# Remodelling a nanobody on an archaeal SRP19 surface

The target is the 19 kDa protein of the signal recognition particle, from the TACK group of archaea; the chain shown may be one domain of it. In cells, this protein helps assemble the particle on its RNA.

Target sequence: MPKARYLRRSDRVVIFPVYIDSSKTRGEGRKVSKTKGIQSPRLSELAGACSALGYDFLVEESASHPREPTESTGVVRVLKKGRKAEMLERIAAQIKRSRSEKTEKVKDK

The binder is a nanobody, a single antibody domain that reaches its target mainly through three loops, CDR1 to CDR3. Residues in both chains are numbered sequentially from the first one shown, not by an antibody scheme.

Starting binder sequence: QVQLVESGGGLVQVGGSLRLSCVVSGSVFRSNIMGWYRQAPGKRREMVADIFYSGGTDYAGSVKGRFTISRDNAKKTSYLQMNNVKPEDTGVYYCRLISNGIYWGQGTQVTVSS

Structure prediction before any mutation:
């Protein structure tokens, strides 16, 4: 059945840093469990994770989360590949990995 | 291929100023993010500042108000203006680019002397 019609606004999902922030409550906007999240993620870390995971993404620096319209936190708009919840978990996991590899560029090894 | 070259490091007295530059060569996407990280001996590399293509910035708390990141998109260059430097600012400063991949420069030494 054709469900593509109902994705007309964008094939991209909007990801705010708060969605994966283990330092925030679900009421504040967290959308993954604390164990699957990452503490205090920065917008550049989201973008870096999207780059490392091979996602097609755009950074929008001035976007505000609906619950905090006066605070600009920025977003990453990512071409949807599977379920949004799984993408959030992959991005959080990649940020964890990137923080562990802080001085190394892993290529061909 | 993409290369990042830092310059401007050196010796600076406490309370002084220093300006770092990073020039990107090669093809990069317009949605790129440039940034500066630093590493002191025995410590892990830490974020100092990021600047987005549109000019938006993000700073580590320890440098906010003292350091300013800027960029010239036509020259594919980022700048880190370091003012009122402190001994804890001593370390190797690395330029980083997020584009179609993640790229790092070789680093430039900054030493803050009393």
């Amino acid at each position: 059945m054709p469900k593509a019609r109902y994705l007309r606004r964008s094939d991209r999902v909007v990801i705010f840093p708060v969605y994966i922030d283990s330092s925030k409550t679900r009421g504040e906007g967290r959308k993954v469990s604390k164990t699957k999240g990452i503490q205090s993620p920065r917008l550049s870390e989201l973008a870096g994770a999207c780059s490392a995971l091979g996602y097609d993404f755009l950074v929008e620096e001035s976007a505000s989360h609906p619950r905090e319209p006066t605070e600009s936190t920025g977003v990453v708009r990512v071409l949807k590949k599977g379920r949004k919840a799984e993408m959030l978990e992959r991005i959080a996991a990649q940020i964890k990995r990137s923080r562990s590899e802080k001085t190394e560029k892993v290529k061909d090894k | 291929q993409v290369q990042l070259v830092e310059s401007g490091g050196g010796l600076v007295q406490v309370g002084g100023s220093l300006r770092l530059s990073c020039v990107v060569s090669g093809s990069v996407f317009r949605s790129n993010i440039m940034g500066w990280y630093r590493q002191a001996p025995g410590k892990r590399r830490e974020m100092v500042a990021d600047i987005f293509y549109s000019g938006g910035t993000d700073y580590a708390g320890s440098v906010k108000g003292r350091f300013t990141i800027s960029r010239d998109n036509a020259k594919k260059t980022s700048y880190l203006q370091m003012n009122n430097v402190k001994p804890e600012d001593t370390g190797v400063y690395y330029c980083r680019l997020i584009s179609n991949g993640i790229y790092w420069g070789q680093g430039t030494q900054v030493t803050v002397s009393s």

Every structure and every ranking below was computed, not measured, and could be wrong.

The site combines a helix, a strand and the loops beside them. The helix offers small residues (S44, A47, G48, S51) along with L43. The strand supplies D56, F57, L58 and V59, while R42 brings positive charge and E61 negative charge. In the starting model, the binder's CDR2 did most of the work. F52 lay against the target's L43, V59 and E61, S54 hydrogen-bonded to E61, D50 to S44, and D58 formed a salt bridge with R42. I33 from CDR1 sat on S44, and CDR3 covered G48 and S51.

## Round 1: G56→A and D58→S

Both mutations fell in CDR2. G56 made a backbone hydrogen bond to the target's E61, and D58 held the salt bridge to R42. The variant came out level with the starting design, which stayed the working design. Neither A56 nor S58 kept a steady contact. The binder shifted, however, bringing its F29 against the target's L58 and its I33 against L43. Those new contacts may have made up for the lost ones, so the salt bridge was perhaps not decisive.

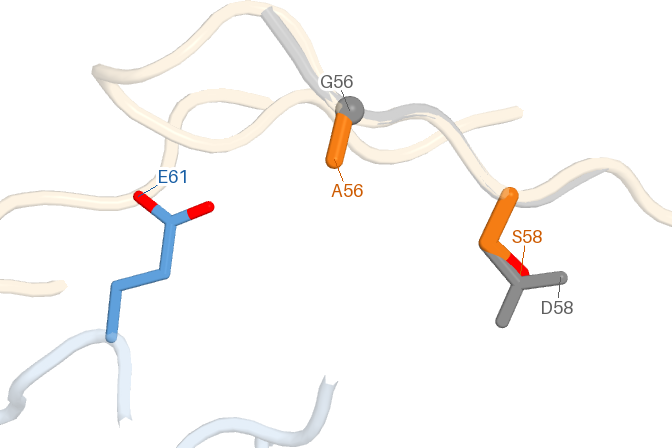
G56→A and D58→S, with the old binder laid onto the new pose: old side chains gray, new ones orange, and the target's E61 blue. Here and below, any dashes link polar atoms that lie close in one sampled model; a bond that most other predictions lack is treated as absent in the text.

## Round 2: G55→Y and D58→K

G55 only grazed the target's E61, while D58 again started from its salt bridge with R42. This pair scored far below the working design, which was kept. The model could not place the variant with confidence, so there are no new contacts to read. Lysine at 58 would put a positive charge where the binder had met R42 with a negative one, and repulsion is a likely part of the problem. The bulky tyrosine at 55 may also have contributed.

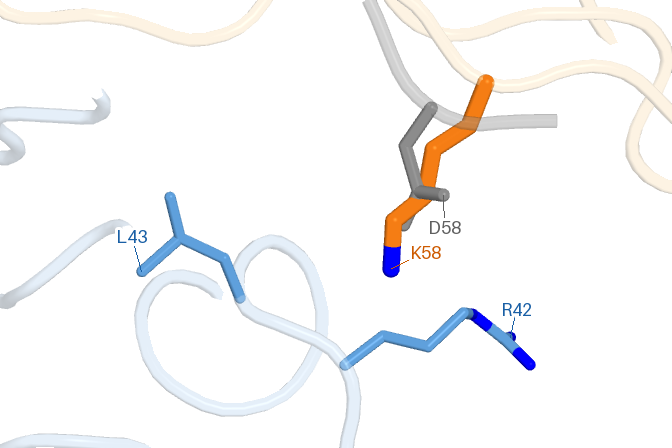
D58→K, drawn with the target's R42 and L43.

## Round 3: R96→S, S99→P, I102→L and Y103→F

Four mutations went into CDR3 together. R96 grazed the target's S44, S99 made a backbone hydrogen bond to S51, I102 sat on G48, and Y103 had no steady contact. The set came out far behind in the prediction, and the working design did not change. No reliable pose emerged. Proline stiffens a chain, which may have disturbed the loop at 99, but the four changes cannot be separated.

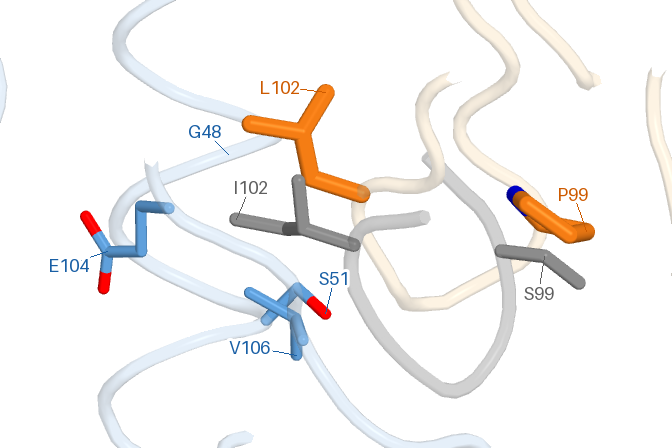
I102→L and S99→P, drawn with the target's G48, S51, E104 and V106.

## Round 4: F52→V and I102→S

Here two hydrophobic residues were made smaller, one of them also polar. F52 covered the target's L43, V59 and E61, and I102 rested on G48. The prediction put the variant about even with the working design, so neither mutation was carried forward. V52 kept only E61, and S102 just brushed S51. As in round 1, the pose moved and the binder's F29 and I33 found L58 and L43, which may have offset the loss.

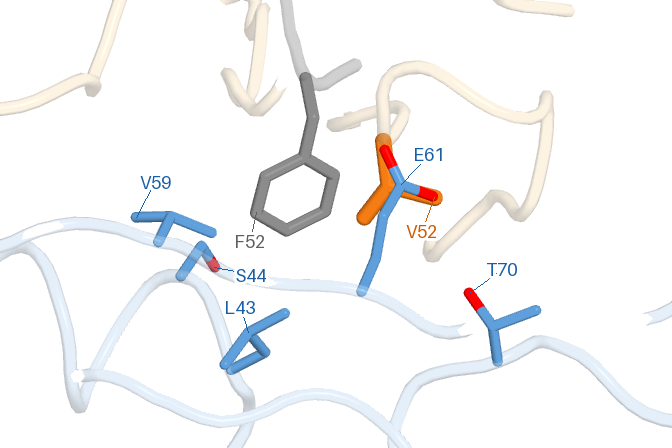
F52→V, drawn with the target's L43, S44, V59, E61 and T70.

## Round 5: N100→P and I102→G

Both mutations were in CDR3. N100 had only a glancing contact with the target's S51, and I102 sat on G48. This variant came out ahead and became the working design, so P100 and G102 were carried forward. P100 now lay against the target's F57, and G102 made a backbone hydrogen bond to S51. The binder's R44 also reached S100. A likely reason is that proline offers F57 a nonpolar surface that asparagine lacks, though the share due to G102 is unknown.

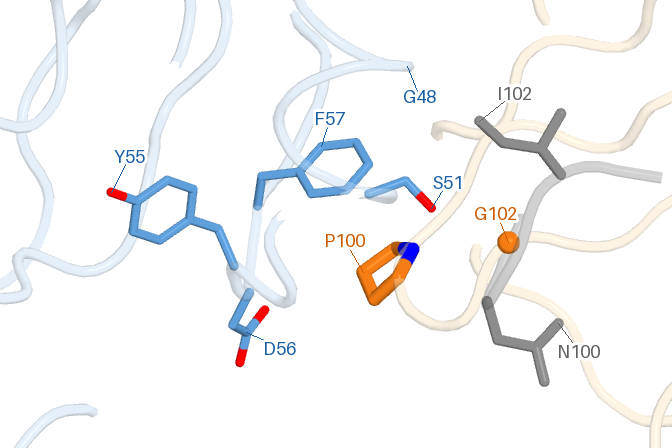
I102→G and N100→P, drawn with the target's G48, S51, Y55, D56 and F57.

## Round 6: V28→I, F29→S, F52→Y and S99→Q

In the working design, V28 and F29 had no steady contact. F52 covered the target's L43, V59 and E61, and S99 held S51 through its backbone. The foursome scored above the working design and replaced it, with all four mutations kept. Yet the contacts hardly changed. Y52 stayed on L43 and E61, Q99 kept the backbone bond to S51, I28 and S29 still touched nothing steadily, and the binder's R44 let go of S100. The contacts do not explain the gain.

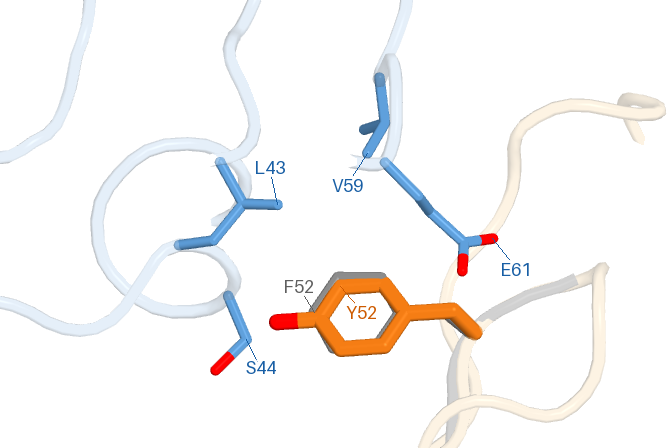
F52→Y, drawn with the target's L43, S44, V59 and E61.

## Round 7: D50→G and R96→Q

D50, in CDR2, hydrogen-bonded to the target's S44 and rested against it, while R96 in CDR3 grazed G48. The variant fell far behind, leaving the working design in place. G50 had no steady contact, and Q96 still only grazed G48. The binder shifted, and its Y59 gained a backbone hydrogen bond to R42. Glycine has no side chain with which to replace the bond to S44, so that loss probably mattered, although the arginine's lost charge could have played a part.

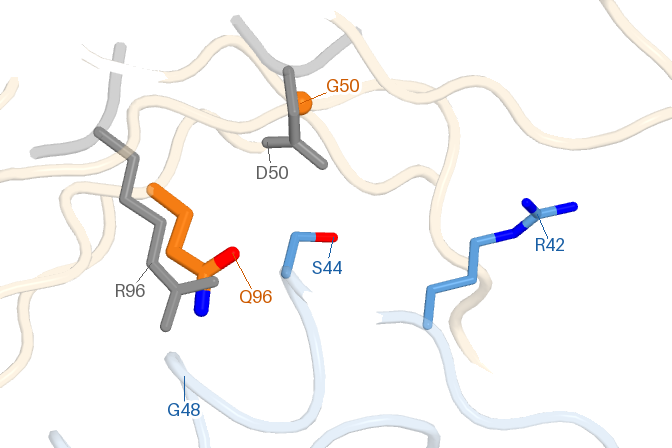
D50→G and R96→Q, drawn with the target's R42, S44 and G48.

## Round 8: I33→S, Y53→H, P100→Y and G102→Y

These mutations touched all three loops. I33 lay on the target's S44 and V59, Y53 made a backbone hydrogen bond to E61, P100 covered F57, and G102 held S51 through its backbone. The variant came out behind, and the working design stood. It settled in a different pose, with S33 on F57 and L58, H53 bonded through its backbone to D56, Y100 on A52 and Y102 on S44. Serine gives up much of isoleucine's nonpolar surface, and two added tyrosines crowd CDR3; either could have unsettled the original fit.

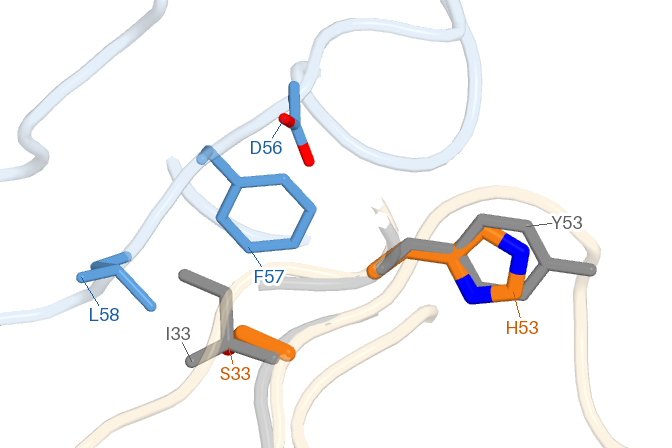
I33→S and Y53→H, with the old binder laid onto the new pose, drawn with the target's D56, F57 and L58.

## Round 9: Y52→H, Y53→S, S54→N and G102→S

Three of these mutations sat side by side in CDR2. Y52 lay on the target's L43 and E61, Y53 and S54 both hydrogen-bonded to E61, and G102 bonded to S51. The prediction placed the variant far below the working design, which was retained. H52, N54 and S102 were left with glancing contacts and S53 with none. The binder's Q99 also lost S51, and its R96 came close to K102, a like charge. With E61's hydrogen bonds gone, the CDR2 anchor had probably failed, but no single mutation can be blamed.

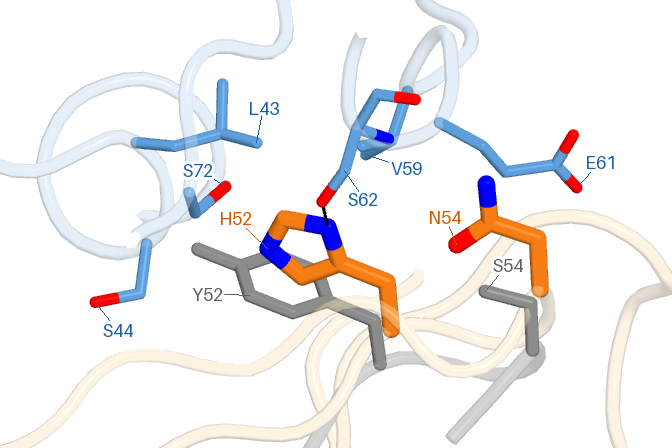
Y52→H and S54→N, drawn with the target's L43, S44, V59, E61, S62 and S72.

## Round 10: I33→M and P100→L

Both mutations swapped one nonpolar residue for another. I33 covered the target's S44 and V59, and P100 covered F57. Even so, the variant scored far below the working design and was set aside. M33 kept both of its neighbours. L100, however, gave up F57 for a backbone hydrogen bond to S51. The lost contact with F57 is the clearest change, which hints that proline's compact, rigid shape matters there as well as its nonpolar character.

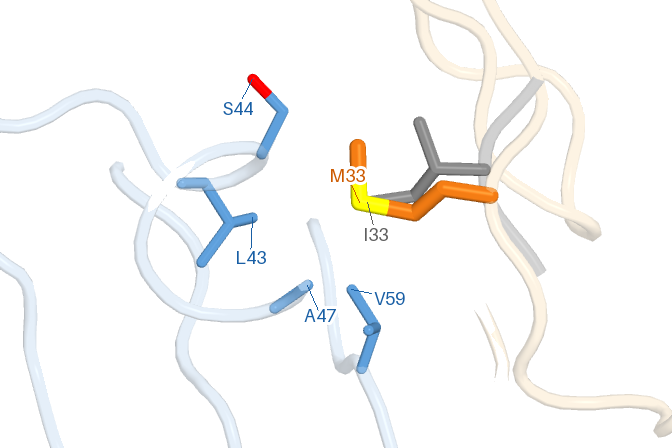
I33→M, drawn with the target's L43, S44, A47 and V59.

## Round 11: S31→L and P100→Y

S31, in CDR1, grazed the target's L58 and V59, and P100 again started on F57. The result was far behind, with no change to the working design. L31 did settle on L58, and the binder's R44 reached K102. But Y100 left F57 and bonded through its backbone to S51, while Q99 lost its own backbone bond to that same serine. The larger residue at 100 may have displaced its neighbour.

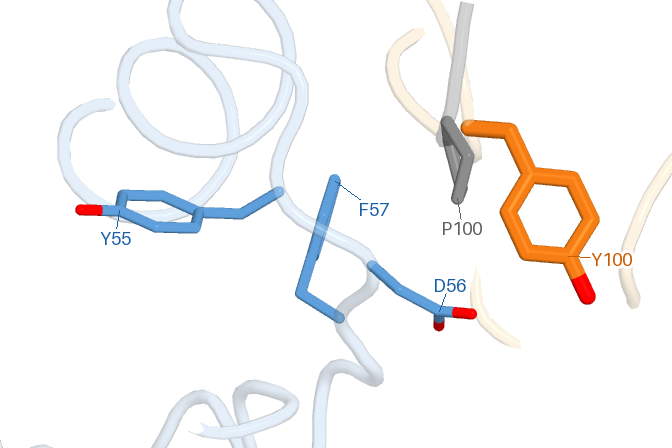
P100→Y, drawn with the target's Y55, D56 and F57.

## Round 12: Y53→M and D58→N

Y53 held the target's E61 through its backbone. D58, which began the run in a salt bridge, now only grazed R42. This pair came out ahead, and M53 and N58 joined the working design. M53 kept the backbone bond to E61, and N58 lay against R42, though the binder's D50 no longer rested on S44. Because position 53 works through its backbone, its side chain could probably change at little cost. Asparagine, polar but uncharged, seems to sit comfortably beside R42.

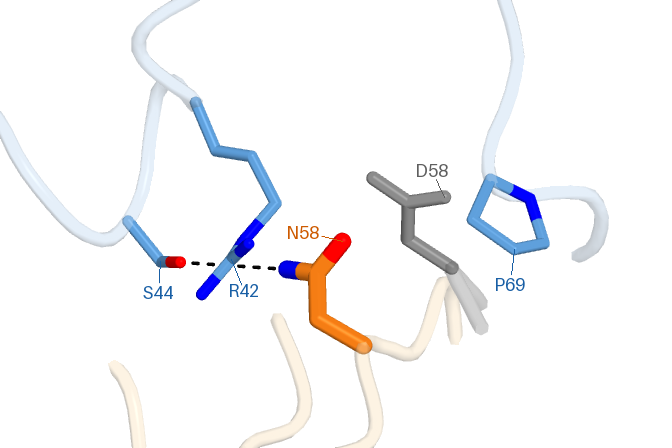
D58→N, drawn with the target's R42, S44 and P69.

## Round 13: Y52→F and G56→S

By now Y52 covered the target's L43, S44 and E61, and its side chain hydrogen-bonded to the backbone of S44. G56 had no steady contact. The variant finished level with the working design, which was kept. F52 lost the hydrogen bond, having no hydroxyl, but covered V59 as well as the other three residues. S56 brushed E61, while M53 and N58 lost their contacts. The broader nonpolar contact may have balanced what was lost.

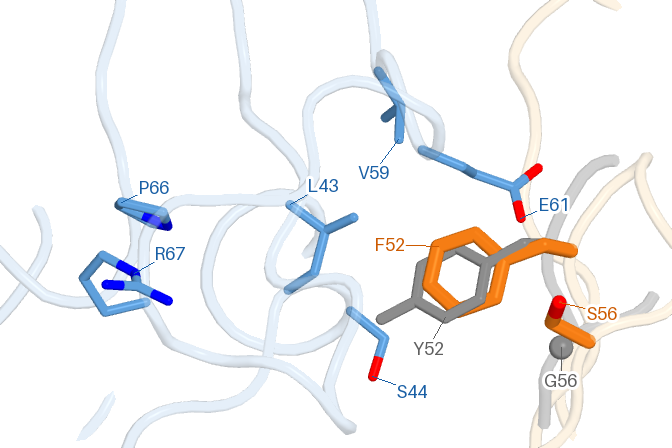
Y52→F and G56→S, drawn with the target's L43, S44, V59, E61, P66 and R67.

## Round 14: M53→W, S54→V, G55→Y and P100→S

M53 and S54 both bonded to the target's E61, S54 through its side chain as well as its backbone. G55 made no steady contact, and P100 lay on D56 and F57. The set dropped far behind, and the working design was unchanged. The model gave no trustworthy placement. Valine cannot make a side-chain hydrogen bond to E61, which may be one cause among several.

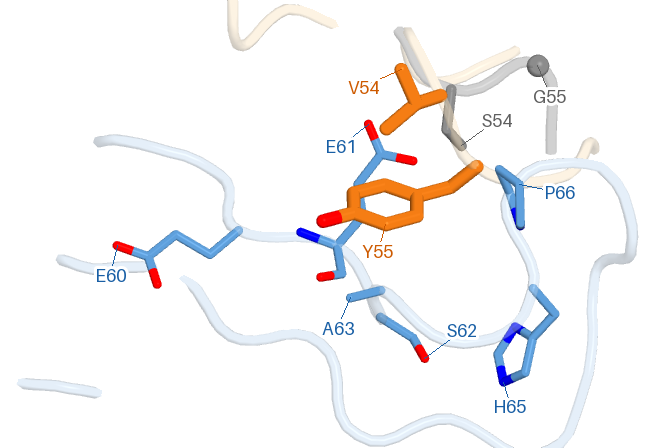
G55→Y and S54→V, with the variant laid onto the earlier design's pose, drawn with the target's E60, E61, S62, A63, H65 and P66.

## Round 15: S31→K, Y52→T, S54→E and P100→E

S31's side chain hydrogen-bonded to the backbone of the target's V59. Y52, S54 and P100 held the contacts already described, on L43, S44 and E61, on E61, and on D56 and F57. This variant also scored far below the working design, which remained. Its pose was not reliable. Glutamates at 54 and 100 would bring negative charge towards E61 and D56, so repulsion is a plausible contributor.

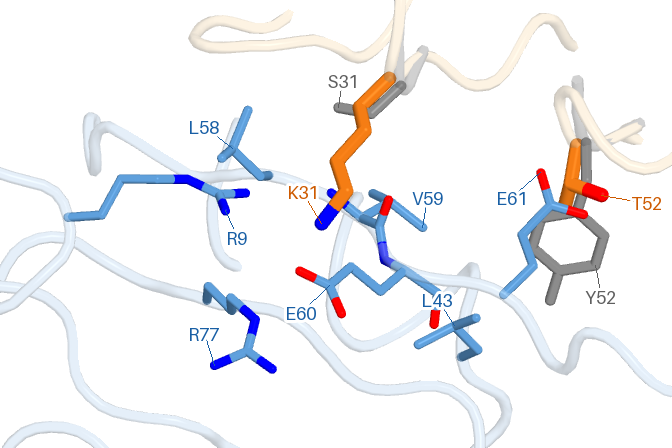
Y52→T and S31→K, with the variant laid onto the earlier design's pose, drawn with the target's R9, L43, L58, V59, E60, E61 and R77.

## Round 16: Y52→R and R96→G

Y52 kept its place on the target's L43, S44 and E61, and R96's side chain now hydrogen-bonded to the backbone of G48. The pair came out far behind, so both original residues stayed. No dependable pose was found. Arginine lacks tyrosine's aromatic ring for covering L43, and glycine removes the side chain that reached G48. Either loss could have hurt.

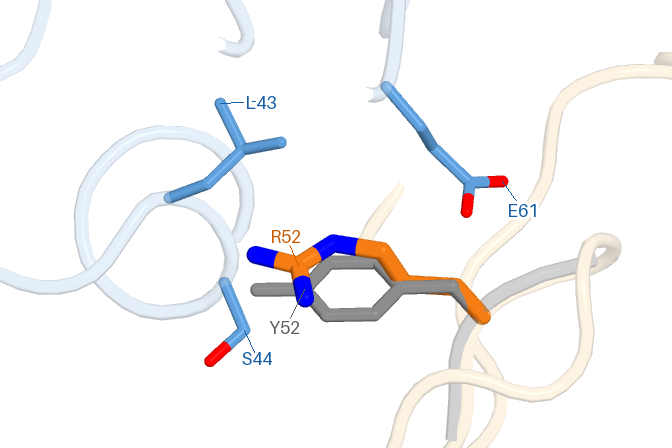
Y52→R, with the variant laid onto the earlier design's pose, drawn with the target's L43, S44 and E61.

## Round 17: S31→D, G55→S, N58→F and P100→W

S31 bonded to the backbone of the target's V59, N58 lay against R42, P100 covered D56 and F57, and G55 had no steady contact. The prediction put the variant far below the working design, and none of the four was adopted. Again the pose was too uncertain to interpret. Aspartate at 31 adds negative charge in a neighbourhood that includes E60 and E61, which may have been unfavourable.

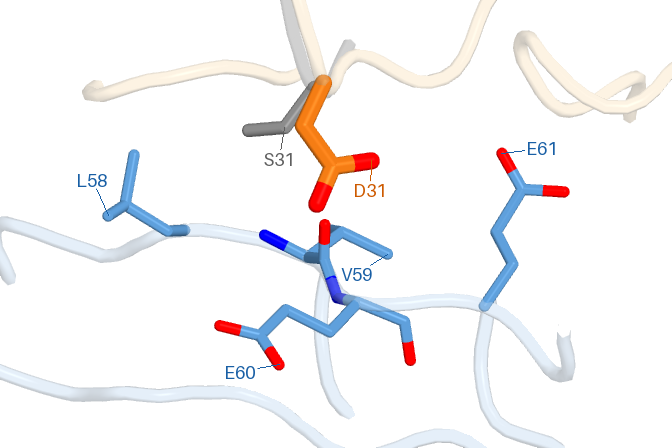
S31→D, with the variant laid onto the earlier design's pose, drawn with the target's L58, V59, E60 and E61.

## The resulting design

The best design overall was the one set in round 12. It carries V28→I, F29→S, F52→Y, Y53→M, D58→N, S99→Q, N100→P and I102→G, and it scored far above the starting binder in the prediction.

Final binder sequence: QVQLVESGGGLVQVGGSLRLSCVVSGSISRSNIMGWYRQAPGKRREMVADIYMSGGTNYAGSVKGRFTISRDNAKKTSYLQMNNVKPEDTGVYYCRLIQPGGYWGQGTQVTVSS

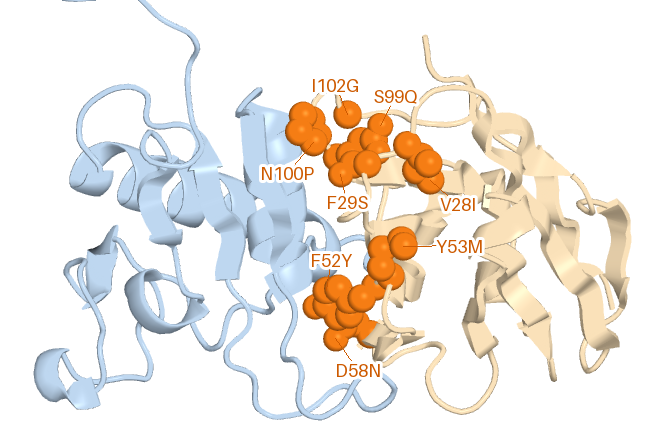
The whole final complex, with the target pale blue, the binder pale orange, and the side chains that differ from the start shown as orange spheres.

## What this target wants from a binder

The predictions favor a CDR2 that grips both ends of the site. Position 52 wants an aromatic ring over the target's L43. Tyrosine and phenylalanine ranked alike in the later design, while histidine, threonine and arginine appeared only in sets that fell far behind. Position 54 is best left as serine, facing E61, and position 50 as aspartate, facing S44. Position 53 contributes through its backbone and accepted methionine. Beside R42, asparagine did well at 58, and the set with lysine did badly.

In CDR3, proline at 100 suits F57: leucine, tyrosine, serine, glutamate and tryptophan all came in losing sets. Arginine at 96 and isoleucine at 33 also look worth keeping, as does a small polar serine at 31.

What to avoid is added negative charge near E61 and D56, positive charge near R42, and bulk at 55. Most of these mutations were tried in groups, so each lesson is a lead to test singly, not a settled rule.